Interviewer: The target is a DUF5666 domain-containing protein from Planctomycetota: MPLPIAGEVEVTVTGSAPVSIHGDLYADLSVMVPGDEASTRTRVPVHVLPVGADGKHHLPGPGDRLVLRVLLGQVDGVRTPD

The starting nanobody, numbered sequentially along its chain, is: QVQLQESGGGLVQPGGSLRLSCAASGRTIRDYLVSWFRQAPGKEREFVAVATSDGSGDFYADSVQGRFTVSRDDAKNTVYLQMNSLKPEDTAVYYCAITPGDIPLADADYWGQGTQVTVSA

A model of the two together, with the target as the first chain:
């Protein structure tokens, strides 16, 4: 199981792309979990991505480290690691 | 059936500003997402910004955070990219694109020809 069913997991972004679904924006992220040999894909709504100093959500780039909050097998929150 | 035409590129010094325009013809763009991408020599095309149809969900690449602003003028069928605090790493050909359906923005069906932005000391 590449992501936990519930809990927080720190990942490194290996790729990202914006996607439009019914006019709403999502980020398709490829992420690497420590200890795994392959990246895992996950789709997150833009509104859960971290907010920058400009007050806006931004698309993470390769090499960025994130903590994903997973609930019921879905990412429902994203933050930068401490 | 839609034509996109970018303009406003040029040579600027670091710290400078440029405003790019993406004018569409052949179809009104008011109900579509309009994206900006850029491609530097030897690199893959990368997402820069997207202007949503209602203006409420504009979204940016992390690398341009706080420096670039996208806007639209639906009466002129045009989208703009205001680029401030330009850096040499912003040097690229900038493309606009229209995403008409539920697809990755990079897979858009309609692209402009590109406009060159060069940021050089």
């Amino acid at each position: 199981m590449p992501l936990p069913i519930a809990g927080e997991v720190e990942v490194t972004v290996t790729g990202s792309a914006p996607v439009s679904i019914h006019g709403d924006l999502y980020a398709d992220l490829s992420v690497m979990v420590p200890g795994d040999e392959a990246s895992t894909r996950t789709r997150v709504p833009v509104h859960v991505l971290p907010v920058g100093a400009d007050g806006k959500h931004h698309l993470p780039g390769p090499g960025d480290r994130l903590v994903l909050r997973v609930l019921l097998g879905q990412v429902d929150g994203v933050r930068t690691p401490d | 059936q839609v034509q996109l035409q970018e303009s406003g590129g040029g040579l600027v010094q670091p710290g400078g500003s440029l405003r790019l325009s993406c004018a569409a013809s052949g179809r009104t763009i008011r109900d579509y997402l309009v994206s900006w991408f850029r491609q530097a020599p030897g690199k893959e095309r990368e997402f820069v910004a997207v202007a949503t149809s209602d203006g409420s969900g504009d979204f940016y690449a992390d690398s341009v955070q706080g420096r670039f602003t996208v806007s639209r003028d639906d009466a002129k069928n045009t989208v703009y990219l205001q680029m401030n605090s330009l850096k040499p790493e912003d040097t690229a050909v900038y493309y606009c694109a229209i995403t008409p359906g539920d697809i990755p923005l990079a897979d858009a069906d309609y692209w402009g020809q590109g406009t060159q932005v060069t940021v050089s000391a």

Designer: Every structure and binding effect here is computed, not measured.

Interviewer: Would you expect Phe59Tyr, in the binder's CDR2, to loosen its hold?

Designer: Yes, the predicted hold loosens, so Phe59 stays. It lies against target Leu25, Val46, Leu49, His57, His58 and Leu59, whereas the mutant cannot be placed reliably. That largely nonpolar patch may disfavor a hydroxyl.

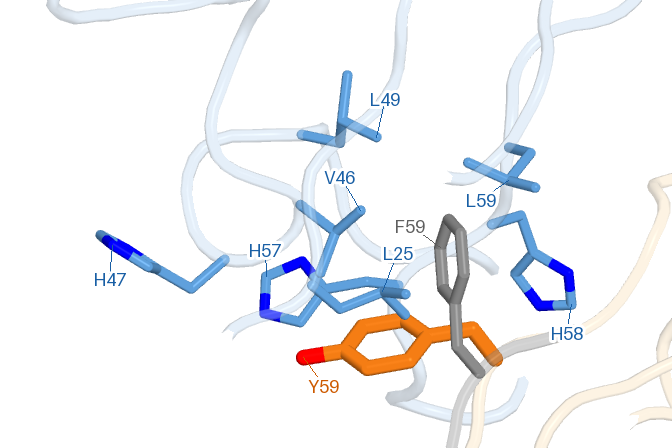
Phe59Tyr near target Leu25, Val46, Leu49 and His57 to Leu59, with the old side chain gray, the new one orange and target residues blue. In every panel, a dashed line is a polar contact in that particular model; the text goes by what most predictions agree on, which may be fewer bonds.

Interviewer: Suppose Pro104Tyr were present in CDR3. Would this become a poorer binder?

Designer: No, it is predicted to be a better one, and becomes the baseline. Proline only grazes target Pro18 and Val19. Tyrosine rests against target Ala17, Val19 and Asp28, hydrogen-bonding to the last. In this background, that may outweigh binder Phe59 losing touch with target Leu25.

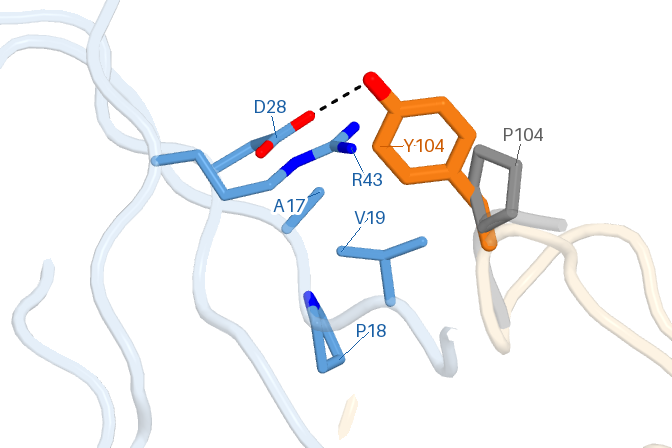
Pro104Tyr beside target Ala17, Pro18, Val19 and Asp28.

Interviewer: Verdict on Gly57Asn in CDR2?

Designer: Strongly detrimental in the predictions, so glycine stays. It only brushes target Leu25, yet with asparagine no dependable binding arrangement emerges. The amide side chain may be too bulky here.

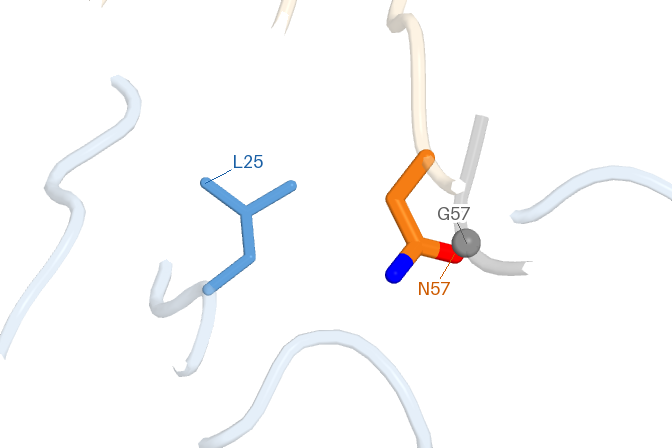
Gly57Asn near target Leu25.

Interviewer: Would you expect Asp58Thr, next door, to loosen the hold?

Designer: Yes, the modelled hold is far weaker, and aspartate is kept. It scarcely meets target Lys56, and the mutant's placement is uncertain, so the contacts don't explain the loss.

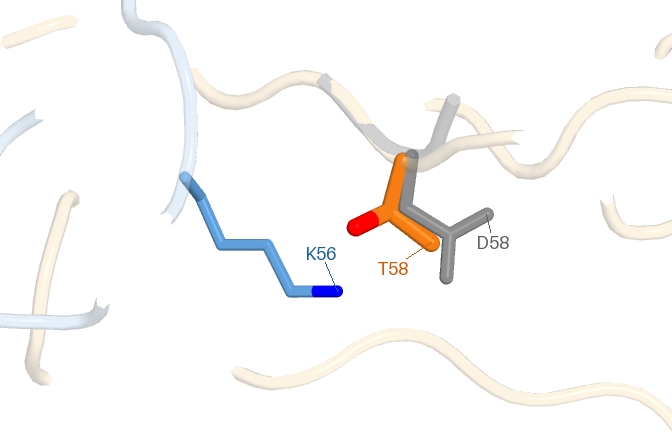
Asp58Thr overlaid on the baseline's pose, near target Lys56.

Interviewer: Suppose the binder carried Phe59His. Would it bind more poorly?

Designer: Yes, much more poorly by prediction, so the baseline stands. The mutant has no convincing fit. Histidine keeps a ring, but a polar one, probably a poor replacement for phenylalanine against target Val46, Leu49 and Leu59.

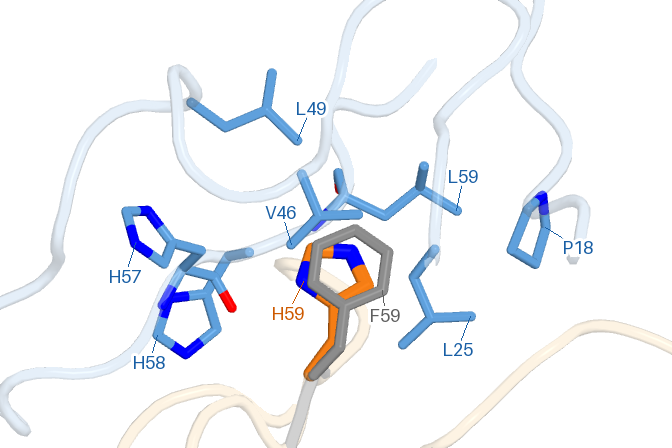
Phe59His overlaid on the baseline's pose, near target Val46, Leu49 and His57 to Leu59.

Interviewer: Verdict on Leu33Tyr in CDR1?

Designer: Predicted to be severely detrimental, so leucine remains. It sits just within reach of target Ser20 and Leu25, while the mutant finds no reliable position. There may be too little room for tyrosine's ring.

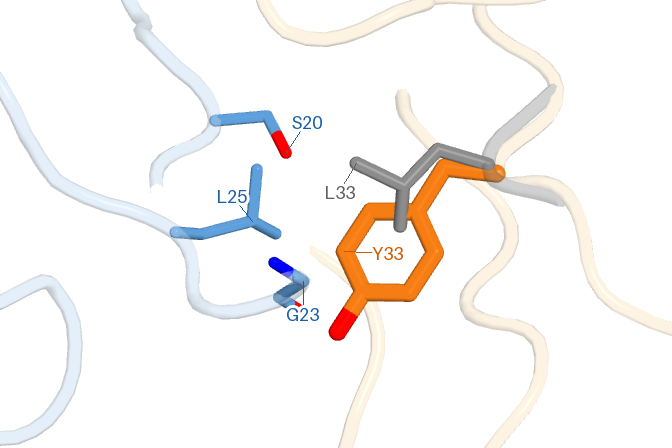
Leu33Tyr overlaid on the baseline's pose, near target Ser20, Gly23 and Leu25.

Interviewer: Would you expect Phe59Asn to loosen the binder's hold?

Designer: Yes, the computed hold loosens sharply, and Phe59 stays. No trustworthy complex emerges. A small polar amide presumably cannot replace the ring's packing on target Val46, Leu49 and Leu59. Like tyrosine and histidine, it brings polarity to a greasy patch.

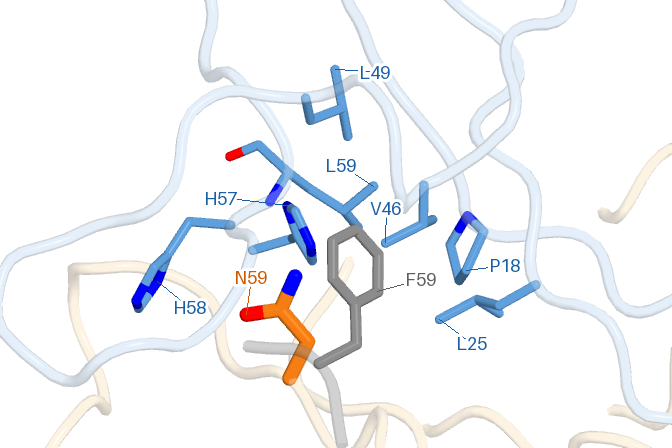
Phe59Asn near target Val46, Leu49 and His57 to Leu59.

Interviewer: Suppose Ile103Lys were present in CDR3. A poorer binder?

Designer: No, a better one in the predictions, and the new baseline. Both residues make the same backbone-to-backbone hydrogen bond with target Ser20, so the contacts leave the gain unexplained. Lysine might suit the target's overall negative charge, but no salt bridge appears.

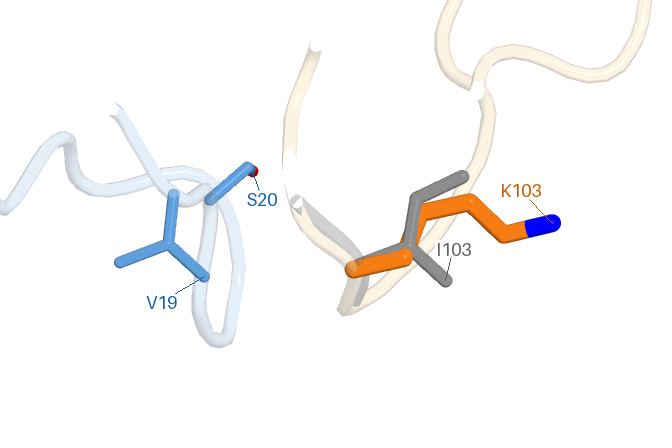
Ile103Lys beside target Val19 and Ser20.

Interviewer: Verdict on the binder's Phe59Leu?

Designer: Beneficial, as modelled, and carried forward. Leucine gives up target Leu49 but reaches Leu25, while keeping Val46, His57, His58 and the target's own Leu59. Elsewhere, binder Leu33 now meets target Ser20, and binder Val50 meets target Leu25. Binder Tyr60 gains a backbone hydrogen bond with target His57, as binder Asp62 loses one with target Leu59. A smaller side chain that is still nonpolar may let the surfaces settle closer.

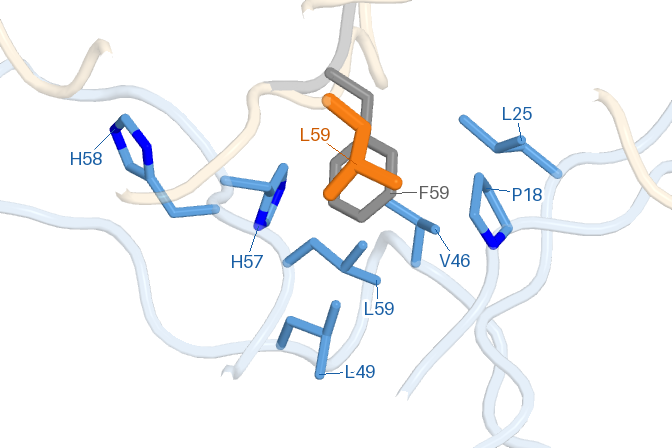
Phe59Leu among target Leu25, Val46, Leu49 and His57 to Leu59.

Interviewer: Would you expect Val50Trp in CDR2 to loosen the hold?

Designer: Yes, the predicted hold weakens greatly, so valine is kept. Either residue lies against target Leu25. Binder Asp102 gains a hydrogen bond to target His22, but binder Leu33 loses its packing on target Ser20. The large indole may disturb the surrounding fit.

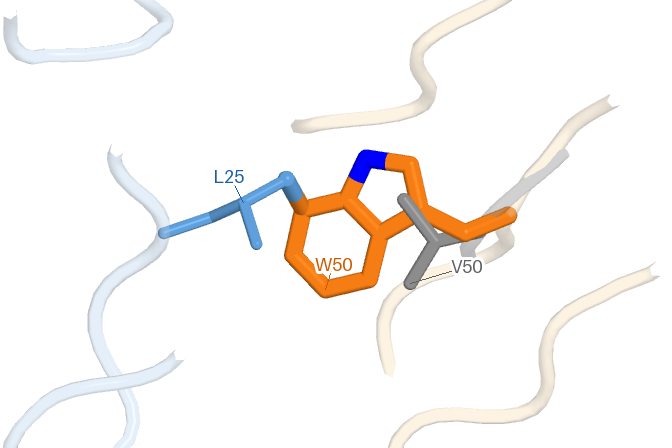
Val50Trp beside target Leu25.

Interviewer: Suppose Tyr104Pro restored the binder's original proline. Would it bind more poorly?

Designer: No, it is expected to bind about as well, and the baseline keeps tyrosine. Packing on target Ala17, Val19 and Asp28 and the hydrogen bond to Asp28 give way to a light touch on Pro18 and Val19. The contacts don't explain why that costs so little. Perhaps the substitutions at binder positions 59 and 103 make tyrosine less important.

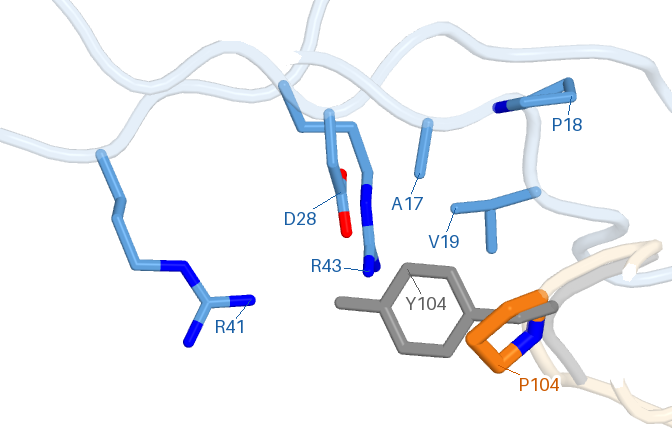
Tyr104Pro near target Ala17, Pro18, Val19 and Asp28.

Interviewer: Verdict on Leu59Arg in the binder?

Designer: Highly detrimental by prediction, so leucine stays. Its packing around target Leu25, Val46 and Leu59 gives way to an uncertain arrangement. Burying a long, charged side chain among those nonpolar residues is probably costly.

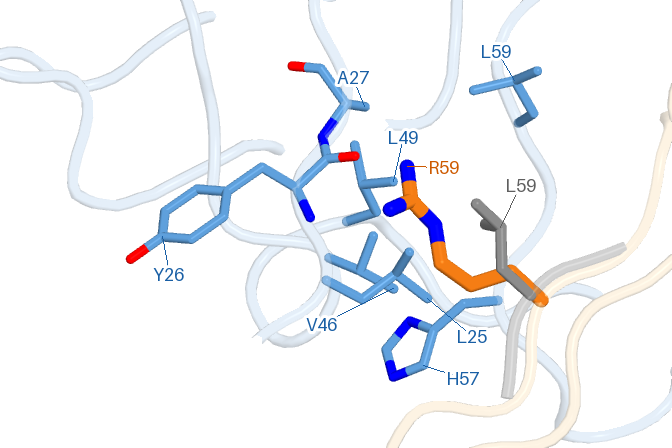
Leu59Arg overlaid on the baseline's pose, near target Leu25, Val46, Leu49, His57 and Leu59.

Interviewer: Would you expect Gly57Ser to loosen the binder's hold?

Designer: No, it tightens the modelled hold and joins the baseline. Glycine only skims target Leu25, Val46 and His57, whereas serine settles against Val46. It seems small enough to fill a gap that may not accommodate asparagine.

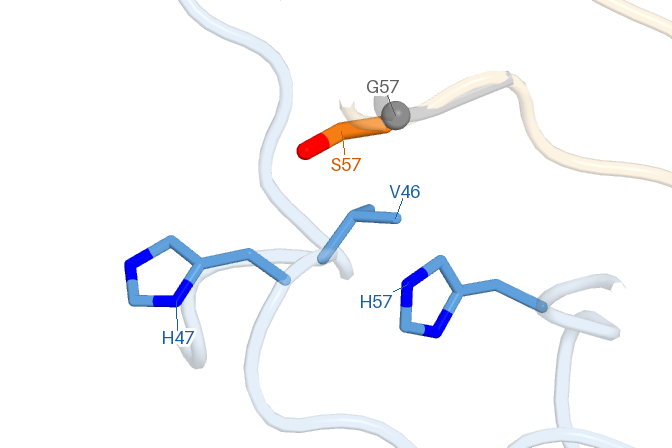
Gly57Ser beside target Val46, His47 and His57.

Interviewer: Suppose Leu33Ile were present in CDR1. A poorer binder?

Designer: Yes, a poorer one as computed, and leucine is retained. Isoleucine keeps contact with target Ser20 and Leu25 and adds Gly23, but the backbone of binder Gly101 loses its hydrogen bond to target Ser20. Branching nearer the backbone may nudge CDR3. Together with the tyrosine mutant, this suggests that shape matters here.

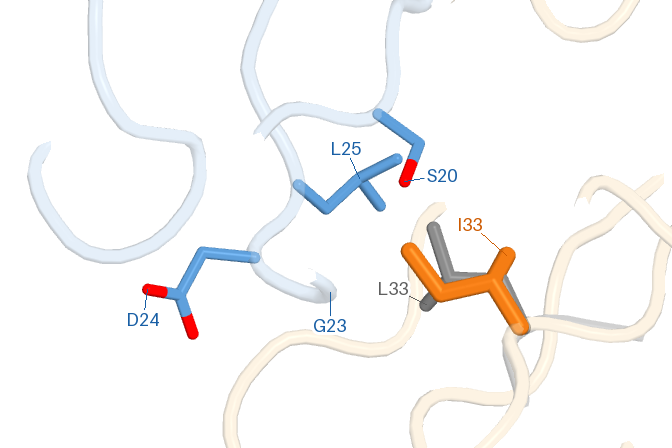
Leu33Ile near target Ser20, Gly23, Asp24 and Leu25.

Interviewer: Verdict on Thr99Val in CDR3?

Designer: Neutral in the predictions, so the baseline keeps threonine. It rests on target Ser20, which the similarly sized valine hardly reaches. Binder Gly101 again loses its bond to that serine, so this loss alone probably doesn't explain the Leu33Ile result.

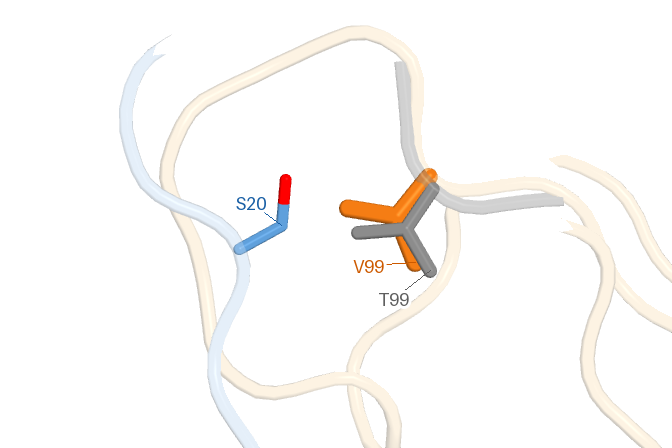
Thr99Val near target Ser20.

Interviewer: Would you expect Leu105Pro in CDR3 to loosen the hold?

Designer: Yes, the predicted hold is far looser, and leucine stays. It covers target Pro18, Val19, Ser20 and Leu25 and makes a backbone hydrogen bond with Pro18. Proline, which has no backbone NH to donate, keeps only the packing on Pro18. Binder Ser57, Leu59 and Gly101 also lose their contacts with target Val46, Leu25 and Ser20, respectively, suggesting that this leucine anchors the wider interface.

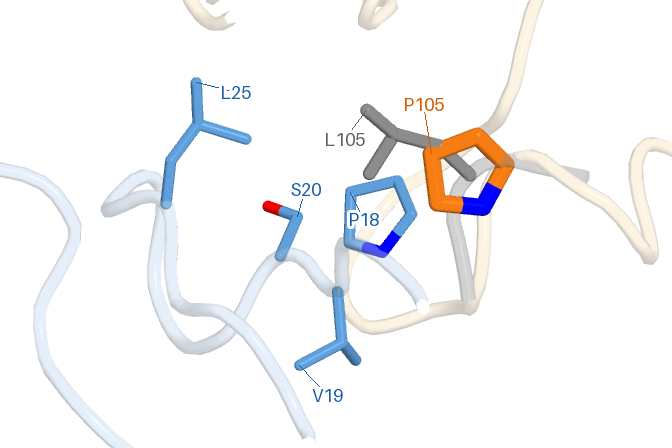
Leu105Pro beside target Pro18, Val19, Ser20 and Leu25.

Interviewer: Which design comes out best overall?

Designer: The one carrying Gly57Ser+Phe59Leu+Ile103Lys+Pro104Tyr. It is predicted to bind far better than the starting nanobody, with moderate confidence in the modelled interface. Its sequence is: QVQLQESGGGLVQPGGSLRLSCAASGRTIRDYLVSWFRQAPGKEREFVAVATSDGSSDLYADSVQGRFTVSRDDAKNTVYLQMNSLKPEDTAVYYCAITPGDKYLADADYWGQGTQVTVSA

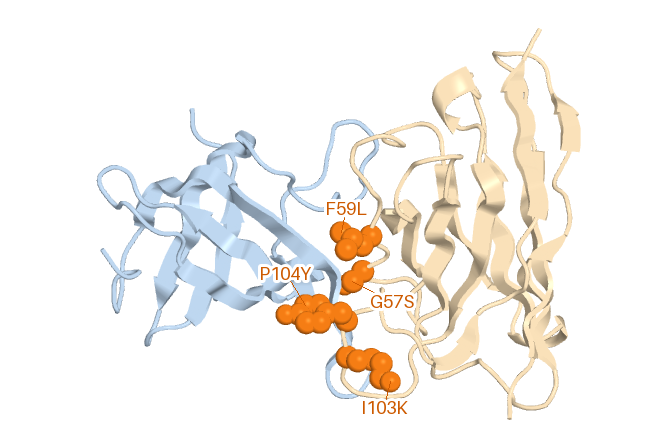
The final complex, with the target pale blue, the binder pale orange and the side chains that differ from the start as orange spheres.

Interviewer: What does this target want from a binder?

Designer: The predictions favor backbone pairing supported by well-fitted nonpolar side chains. In CDR3, Lys103 and Leu105 pair with the backbones of target Ser20 and Pro18. In the binder's framework, Tyr60 pairs with target His57 and Leu59, and Phe47 lies against target Pro18 and Leu59.

Around target Leu25, they favor leucine at binder positions 33, 59 and 105, and valine at 50. They also prefer a small serine at binder position 57, aspartate at 58 and lysine at 103, though the contacts don't explain the last two. Binder Tyr104 helps in the starting background but appears dispensable later, and position 99 accepts threonine or valine.

On the binder, the predictions argue against polar or charged residues at 59, large aromatics at 33 or 50, isoleucine at 33, asparagine at 57, threonine at 58 and proline at 105.